Q: What are the target and the starting binder?

A: The target is a DUF2750 domain-containing protein from Sphingobacteriaceae: MLFKKLFSKREYARIDYTTLHNYRNKEKYFVRLKPWDWLSEKEIYVASVLNDKPTMITMHFWSQEIYLNANGEITVTELFSIAEKQYLDCRMDVPKDLDLVLIDSLERLENELKIIEFMDEKTELPFELQTPMSKQIKD

The binder is an 83-residue minibinder: MSKEELKEKYKEIISLLKEGIELIDENPDVDPKKLRFIKAKLFMLLYFLKIWAKKGMDEEKLISAYEQADDLLDEVIETIENS

The two are predicted to dock like this:
């Protein structure tokens, strides 16, 4: 116990979060803007509208994980803590560029895909955006 | 189109969507990646139709949804027949 206590500070090298520290939205919450559903056990799709037609959007791992966490209850900084914990729980090294990767993904979701929005305060997500579409439709 | 015609079109679209979903569920081993994608599109259309029905029926959206549902059902049938 004492032996571990003396060395525990040095087991966790801190990642330089320069991109996160300079990010204007780091303390903002973020919310889904579009309904979504599971496409498979591990993949989601987002239902949007293009030219008045319902359209499926699929995305890569971190964009999908961000969207699943886009419930208005966590900040961008808290999202980073969740992502860091995922690596540590798997006994994996946290990538040095994790903040850049996540922030690039957040910006694409907001600006390119327009399927999330940043909020100054915690926001309760409406039922139709919390729950997968298939669980909202009665057979 | 009249209100009665819009209601009939809505019922037709719902029927097509449910038929497509049932056909996919009855054929789980037929091109599962392709049919899973089509099933997701069928559920998405069903979802938007229910939203549109609550806000009032828009003729243009119903015509578009009917065409999409018909095309998706044809694709399901062709995929199963060609398996």

All structures and outcomes here are computed, with no measured affinities behind them.

Q: Where does the binder sit?

A: Its second helix lies across target strand residues Y45, A47, V49, P54, T55 and M56, a largely nonpolar surface. Target P35, L39, M133, Q136 and I137 flank it, and D52 and K53 lie nearby.

Q: Should Y47I with F48I go into the affinity-maturation round?

A: No; the pair seems to undermine binding severely. In helix 2, binder Y47 rests against target P35, M133 and I137 and hydrogen-bonds to Q136, while binder F48 covers target A47, V49 and P54. The variant cannot be placed reliably, perhaps because isoleucines lack the reach and flat faces of the rings.

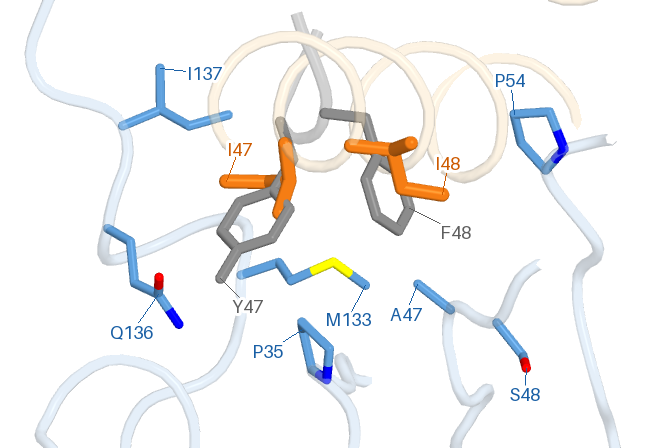
Y47I and F48I near target P35, A47, P54 and M133, with old side chains gray, new ones orange and target residues blue. In every panel, a dashed line is a polar contact in that particular model; only those that persist from model to model count as bonds in the text.

Q: Does combining R36A, F43Y, Y47F and K50A improve predicted binding?

A: No, it makes it much worse, leaving no dependable docking. These helix 2 mutations remove R36's hydrogen bond to the target L39 backbone, Y47's to target Q136, and K50's contact with target I137. F43 only grazes the target to begin with. No single mutation can be blamed.

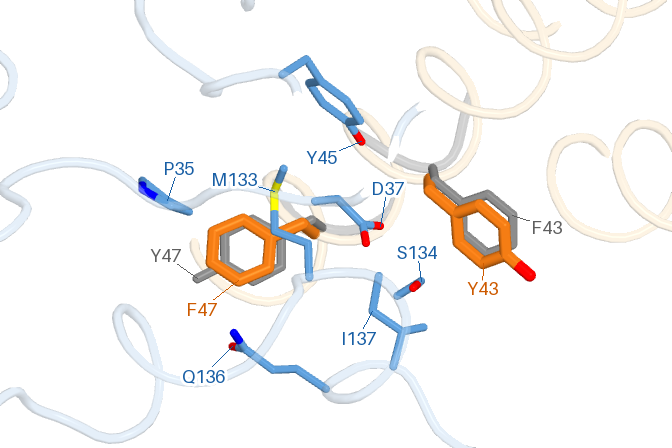
Y47F and F43Y near target P35, Y45, Q136 and I137.

Q: Is the M44R and L46I variant predicted to strengthen or weaken binding?

A: To weaken it greatly. Binder M44 sits mid-interface among target Y45, A47, P54, T55 and M56, while binder L46 touches target I137. The variant finds no convincing position. Burying a long, charged arginine is the likelier problem, though it is not isolated.

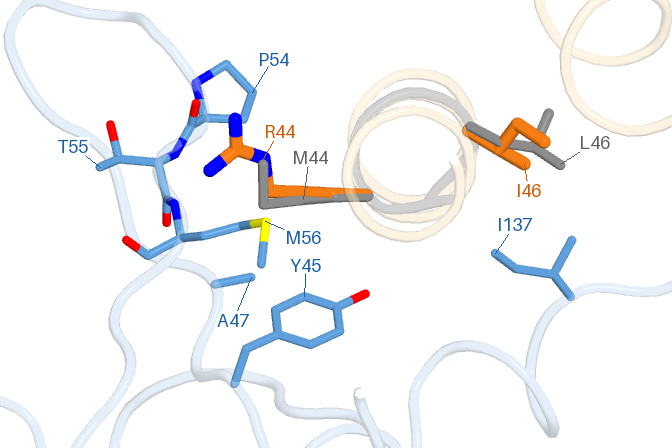
M44R and L46I, overlaid on the parent pose, near target Y45, A47, M56 and I137.

Q: Does the variant with R36Q, F37T, M44Q and L45R hold on more tightly?

A: Seemingly not; its predicted grip loosens sharply and its placement becomes uncertain. Binder R36 and F37 meet target L39, and binder M44 and L45 meet target P54. Making three hydrophobic positions polar probably suits this surface poorly.

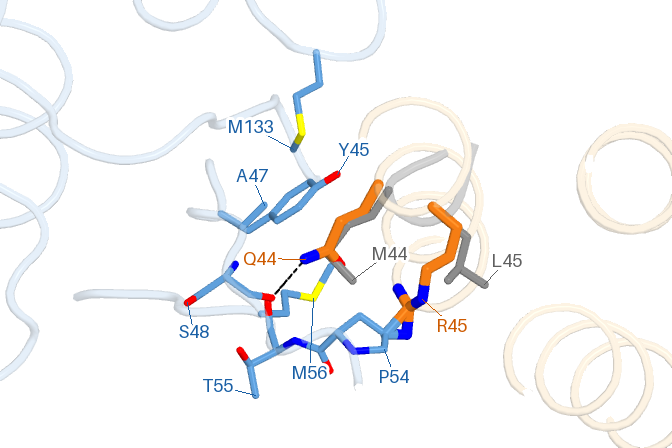
M44Q and L45R near target Y45, A47, P54 and M56.

Q: Would Y47K make a stronger or a weaker candidate?

A: Far weaker, the prediction suggests. This mutation alone leaves no trustworthy complex. Lysine presumably cannot replace the ring against target P35, M133 and I137, and it brings a charge to nonpolar neighbors.

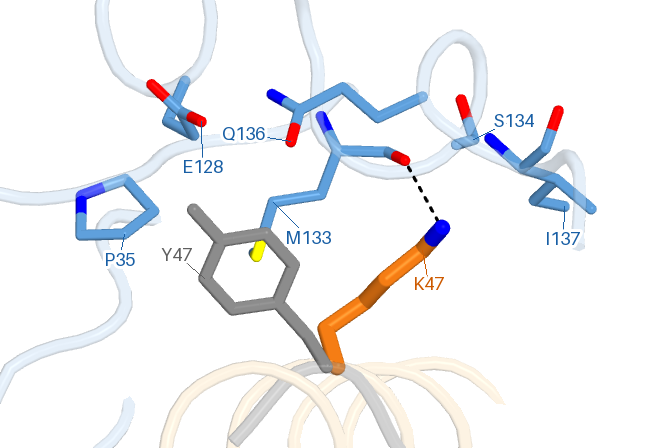
Y47K near target P35, M133, Q136 and I137.

Q: Say whether M44F with K50R hurts or helps.

A: It hurts predicted binding. Binder F44 keeps methionine's partners, and R50 still meets target I137. Nearby, binder F37 loses target M56, R36 stops nestling against target L39, and A40 shifts its packing from target Y45 to L39. The bulky ring may be displacing the helix.

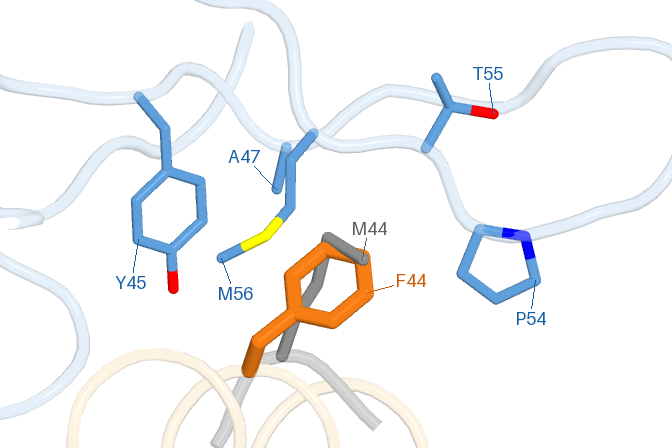
M44F among target Y45, A47, P54, T55 and M56.

Q: Should L45A with K50E go forward for maturation?

A: No; it is expected to undermine binding. Binder A45 no longer reaches target P54, and E50 only brushes target Q136 and I137. Binder W52 also loses target P54, although M44 gains target M133. Thinner cover over the proline is a plausible cost.

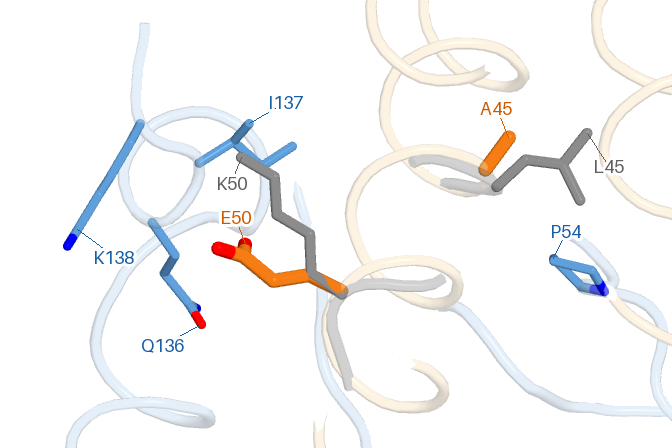
K50E and L45A near target P54, Q136 and I137.

Q: Does M44I with Y47M improve binding?

A: No, modelled binding gets worse. Binder I44 loses target T55, and M47 keeps only target M133 of the tyrosine's partners. The hydrogen bond from binder A40's backbone to target Y45 goes too, as does some packing by binder F48 and W52. Hydrophobicity alone seems insufficient at these positions.

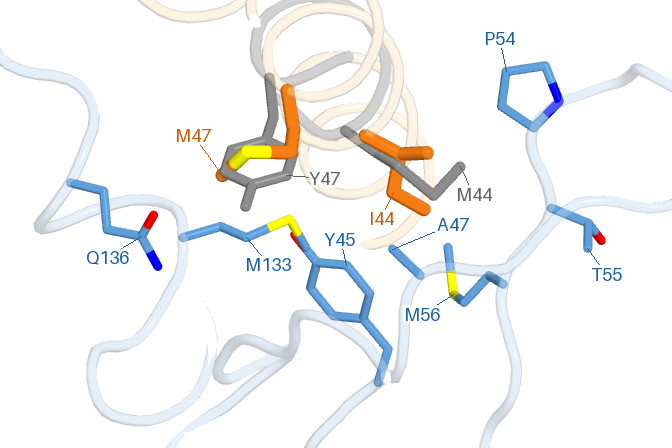
M44I and Y47M near target Y45, A47, M133 and Q136.

Q: Are F37R and F43L together predicted to strengthen or weaken binding?

A: To strengthen it, so this design becomes the parent sequence. In helix 2, R37 only skims target L39 and M56, where phenylalanine sat snugly, but L43 settles against target I137. Binder M44 gains target M133, and Q68 gains target K53. The helix may be seating better, though neither mutation can take the credit alone.

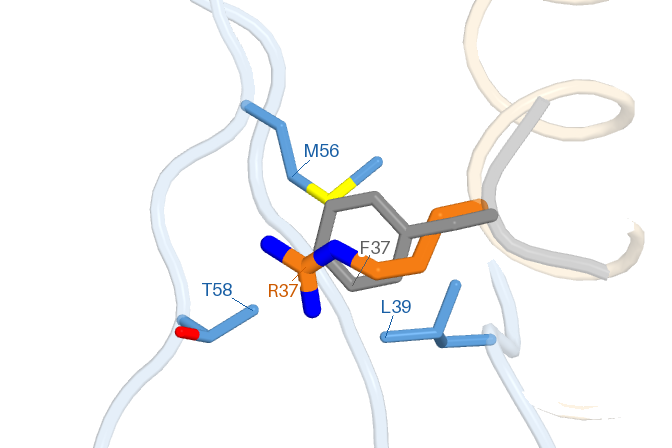
F37R near target L39, M56 and T58.

Q: Does the K61H variant hold on more tightly?

A: Seemingly not; its modelled grip stays similar, and the parent sequence keeps K61. In helix 3, histidine turns a glancing contact with target D52 into packing and a hydrogen bond. However, binder D58 comes close to that like-charged aspartate, and M44 loses target M133, which may offset the gain.

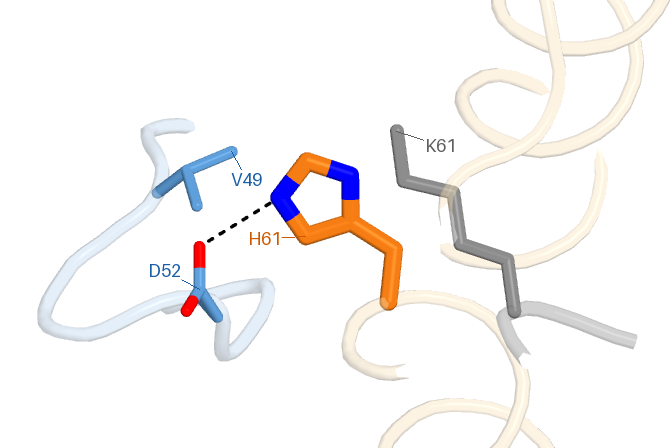
K61H near target V49 and D52.

Q: Would M44T make a stronger or a weaker candidate?

A: Much stronger, by prediction, and it joins the parent sequence. Threonine keeps target A47, P54 and T55, gives up Y45 and M133, and picks up M56. Binder F48 gains target S48 and K61 gains target D52, while binder L43 and L46 leave target I137 and A40 loses its backbone hydrogen bond. A compact side chain may let the helix settle closer to the strands.

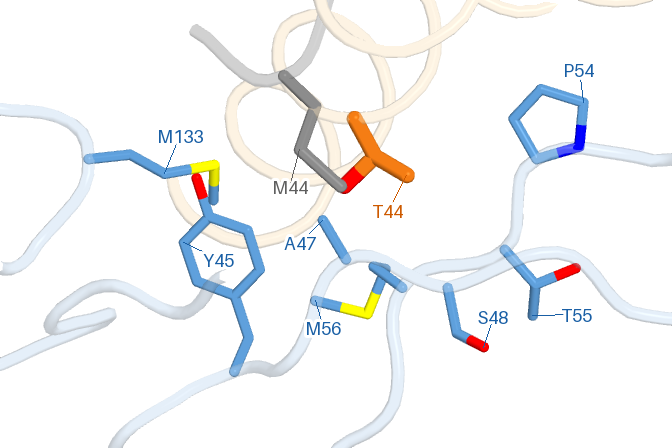
M44T among target Y45, A47, P54, T55 and M56.

Q: Say whether Q68L hurts or helps.

A: It hurts predicted binding badly. Binder Q68, in helix 3, lightly touches target K53 and P54, while leucine retains only a faint contact with P54. So small a change in contacts does not explain the drop.

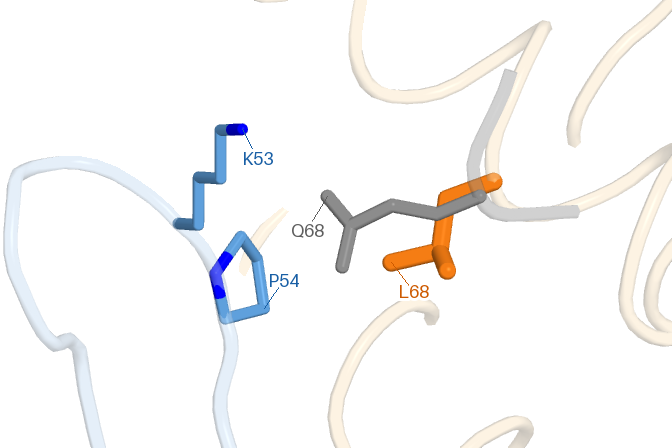
Q68L beside target K53 and P54.

Q: Should Q68V go into the maturation round?

A: No; it seems to undermine binding heavily. Valine does lean on target P54, and binder L43 and L46 regain target I137. But binder F48 loses target P54, T44 loses target T55, and K41 loses target M56. Both hydrophobic replacements give up target K53, suggesting that a polar side chain suits this edge.

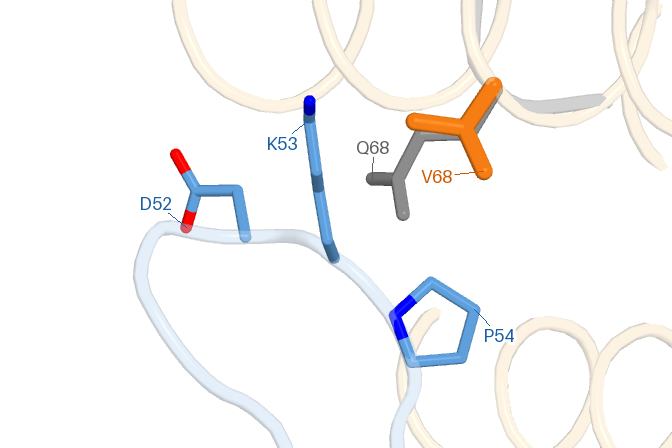
Q68V near target D52, K53 and P54, with the parent overlaid on the variant's pose.

Q: Does combining L16I, R36A, F48Y and I51V improve predicted binding?

A: Yes, and all four enter the parent sequence. Binder Y48 keeps the ring's contacts with target A47, S48, V49 and P54 and adds a hydrogen bond to the target A47 backbone. Binder A36 gives up arginine's hydrogen bond to target L39, while positions 16 and 51 stay clear of the target. The new hydroxyl is a plausible, unproven source of the gain.

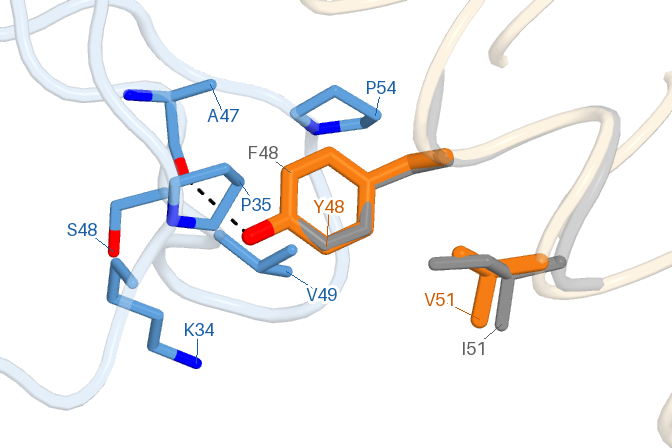
F48Y and I51V near target A47, S48, V49 and P54.

Q: Is K41A predicted to strengthen or weaken binding?

A: To weaken it. In helix 2, lysine lies against target M56, which alanine hardly reaches. Binder T44 loses that methionine too, and new contacts from binder A40 and L43 do not appear to compensate. Lysine's hydrocarbon stem probably provides useful packing.

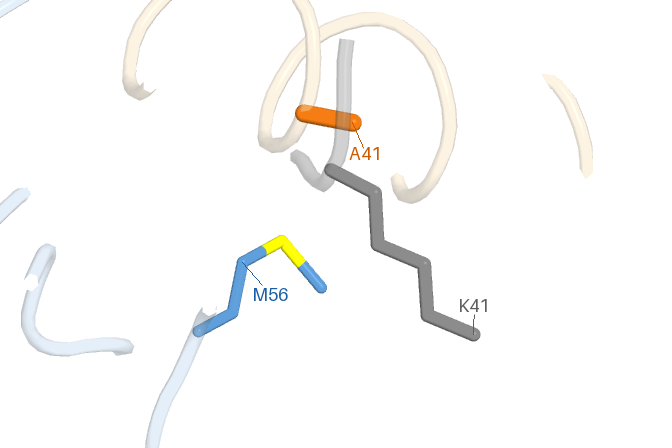
K41A beside target M56.

Q: Does the R37E and T44D variant hold on more tightly?

A: Seemingly not; its predicted grip loosens drastically, with no reliable placement. Binder R37 rests on target L39, and T44 is enclosed by target A47, P54, T55 and M56. Aspartate is small, but burying its charge is probably costly, and the charge reversal at 37 may contribute.

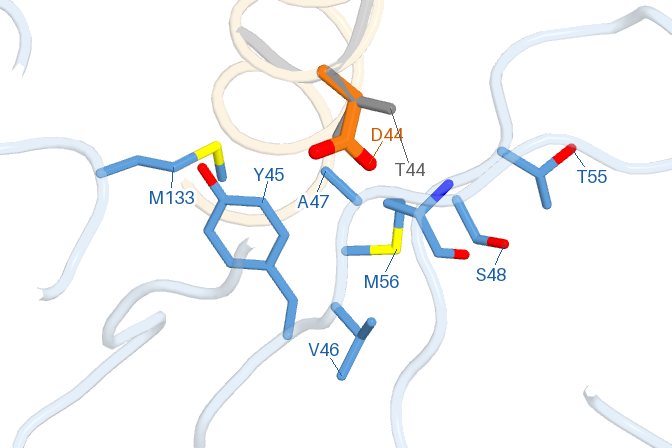
T44D, overlaid on the parent pose, near target A47, T55 and M56.

Q: Would A40V, T44A, Y47D and K61L together make a stronger or a weaker candidate?

A: A far weaker one, it seems, with no credible modelled complex. Binder A40 gains bulk against target Y45, T44 shrinks at the center, Y47 trades its ring for a charge near target P35 and M133, and K61 loses its charge beside target D52. Any of these could matter.

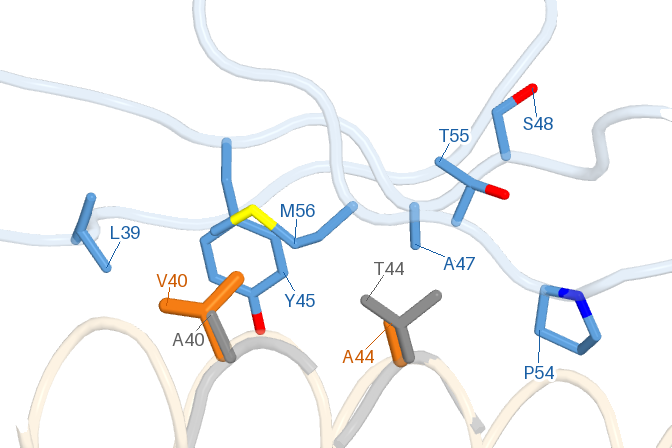
T44A and A40V, overlaid on the parent pose, near target L39, Y45, A47 and M56.

Q: Say whether K41W with Y48W hurts or helps.

A: It hurts predicted binding greatly. Binder W41 spreads over target P54, T55 and M56, while T44 loses all three. Binder W48 reaches target K34 but leaves A47, moving its hydrogen bond to the target S48 backbone. The large rings may prop the center of the helix away from the strands.

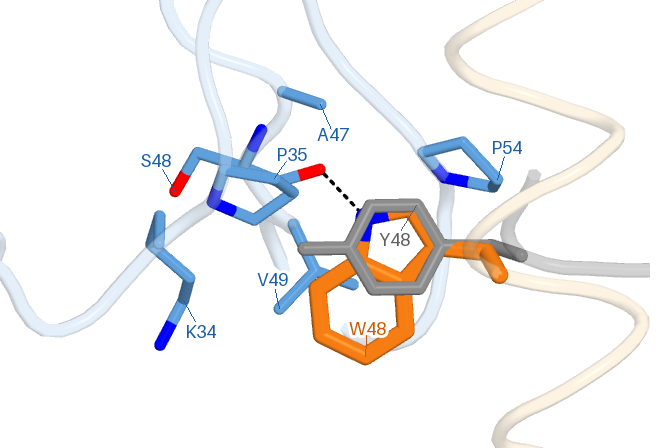
Y48W near target K34, A47, S48, V49 and P54.

Q: Which design comes out best overall?

A: The one carrying L16I, R36A, F37R, F43L, M44T, F48Y and I51V, with a confidently modelled interface and far better predicted binding than the start: MSKEELKEKYKEIISILKEGIELIDENPDVDPKKLARIKAKLLTLLYYLKVWAKKGMDEEKLISAYEQADDLLDEVIETIENS

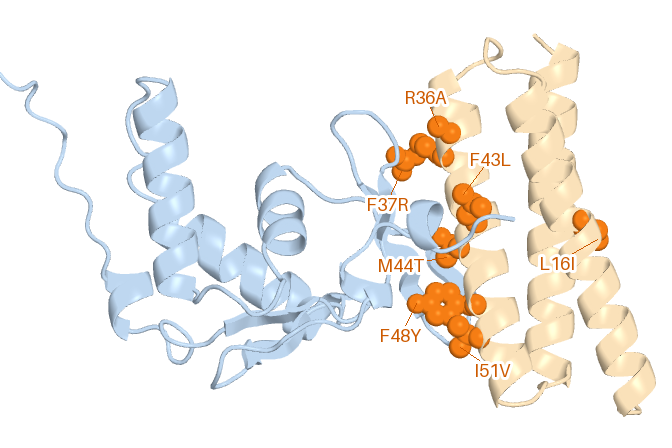
The final complex, with the target pale blue, the binder pale orange and side chains that differ from the start as orange spheres.

Q: What does this target want from a binder?

A: The predictions favor a helix lying close against the target strands, with compact, uncharged threonine at binder position 44 among target A47, P54, T55 and M56. They favor aromatic rings alongside it: binder Y47 against target P35 and M133, and binder Y48 over target V49 and P54, hydrogen-bonding to the backbone of target A47.

Around this core, the favored design has binder K41's long stem on target M56, small A40 against target Y45, and hydrophobic L45 and W52 on target P54. Polar binder Q68 and K61 meet target K53 and D52 at the edge.

The predictions argue against lysine at binder 47, alanine at 41, and leucine or valine at 68. Charge or bulk at 44 and paired tryptophans at 41 and 48 also look unfavorable, though that evidence comes from combined mutations. Extra contacts at the rim appear to be worth little when they cost the central fit.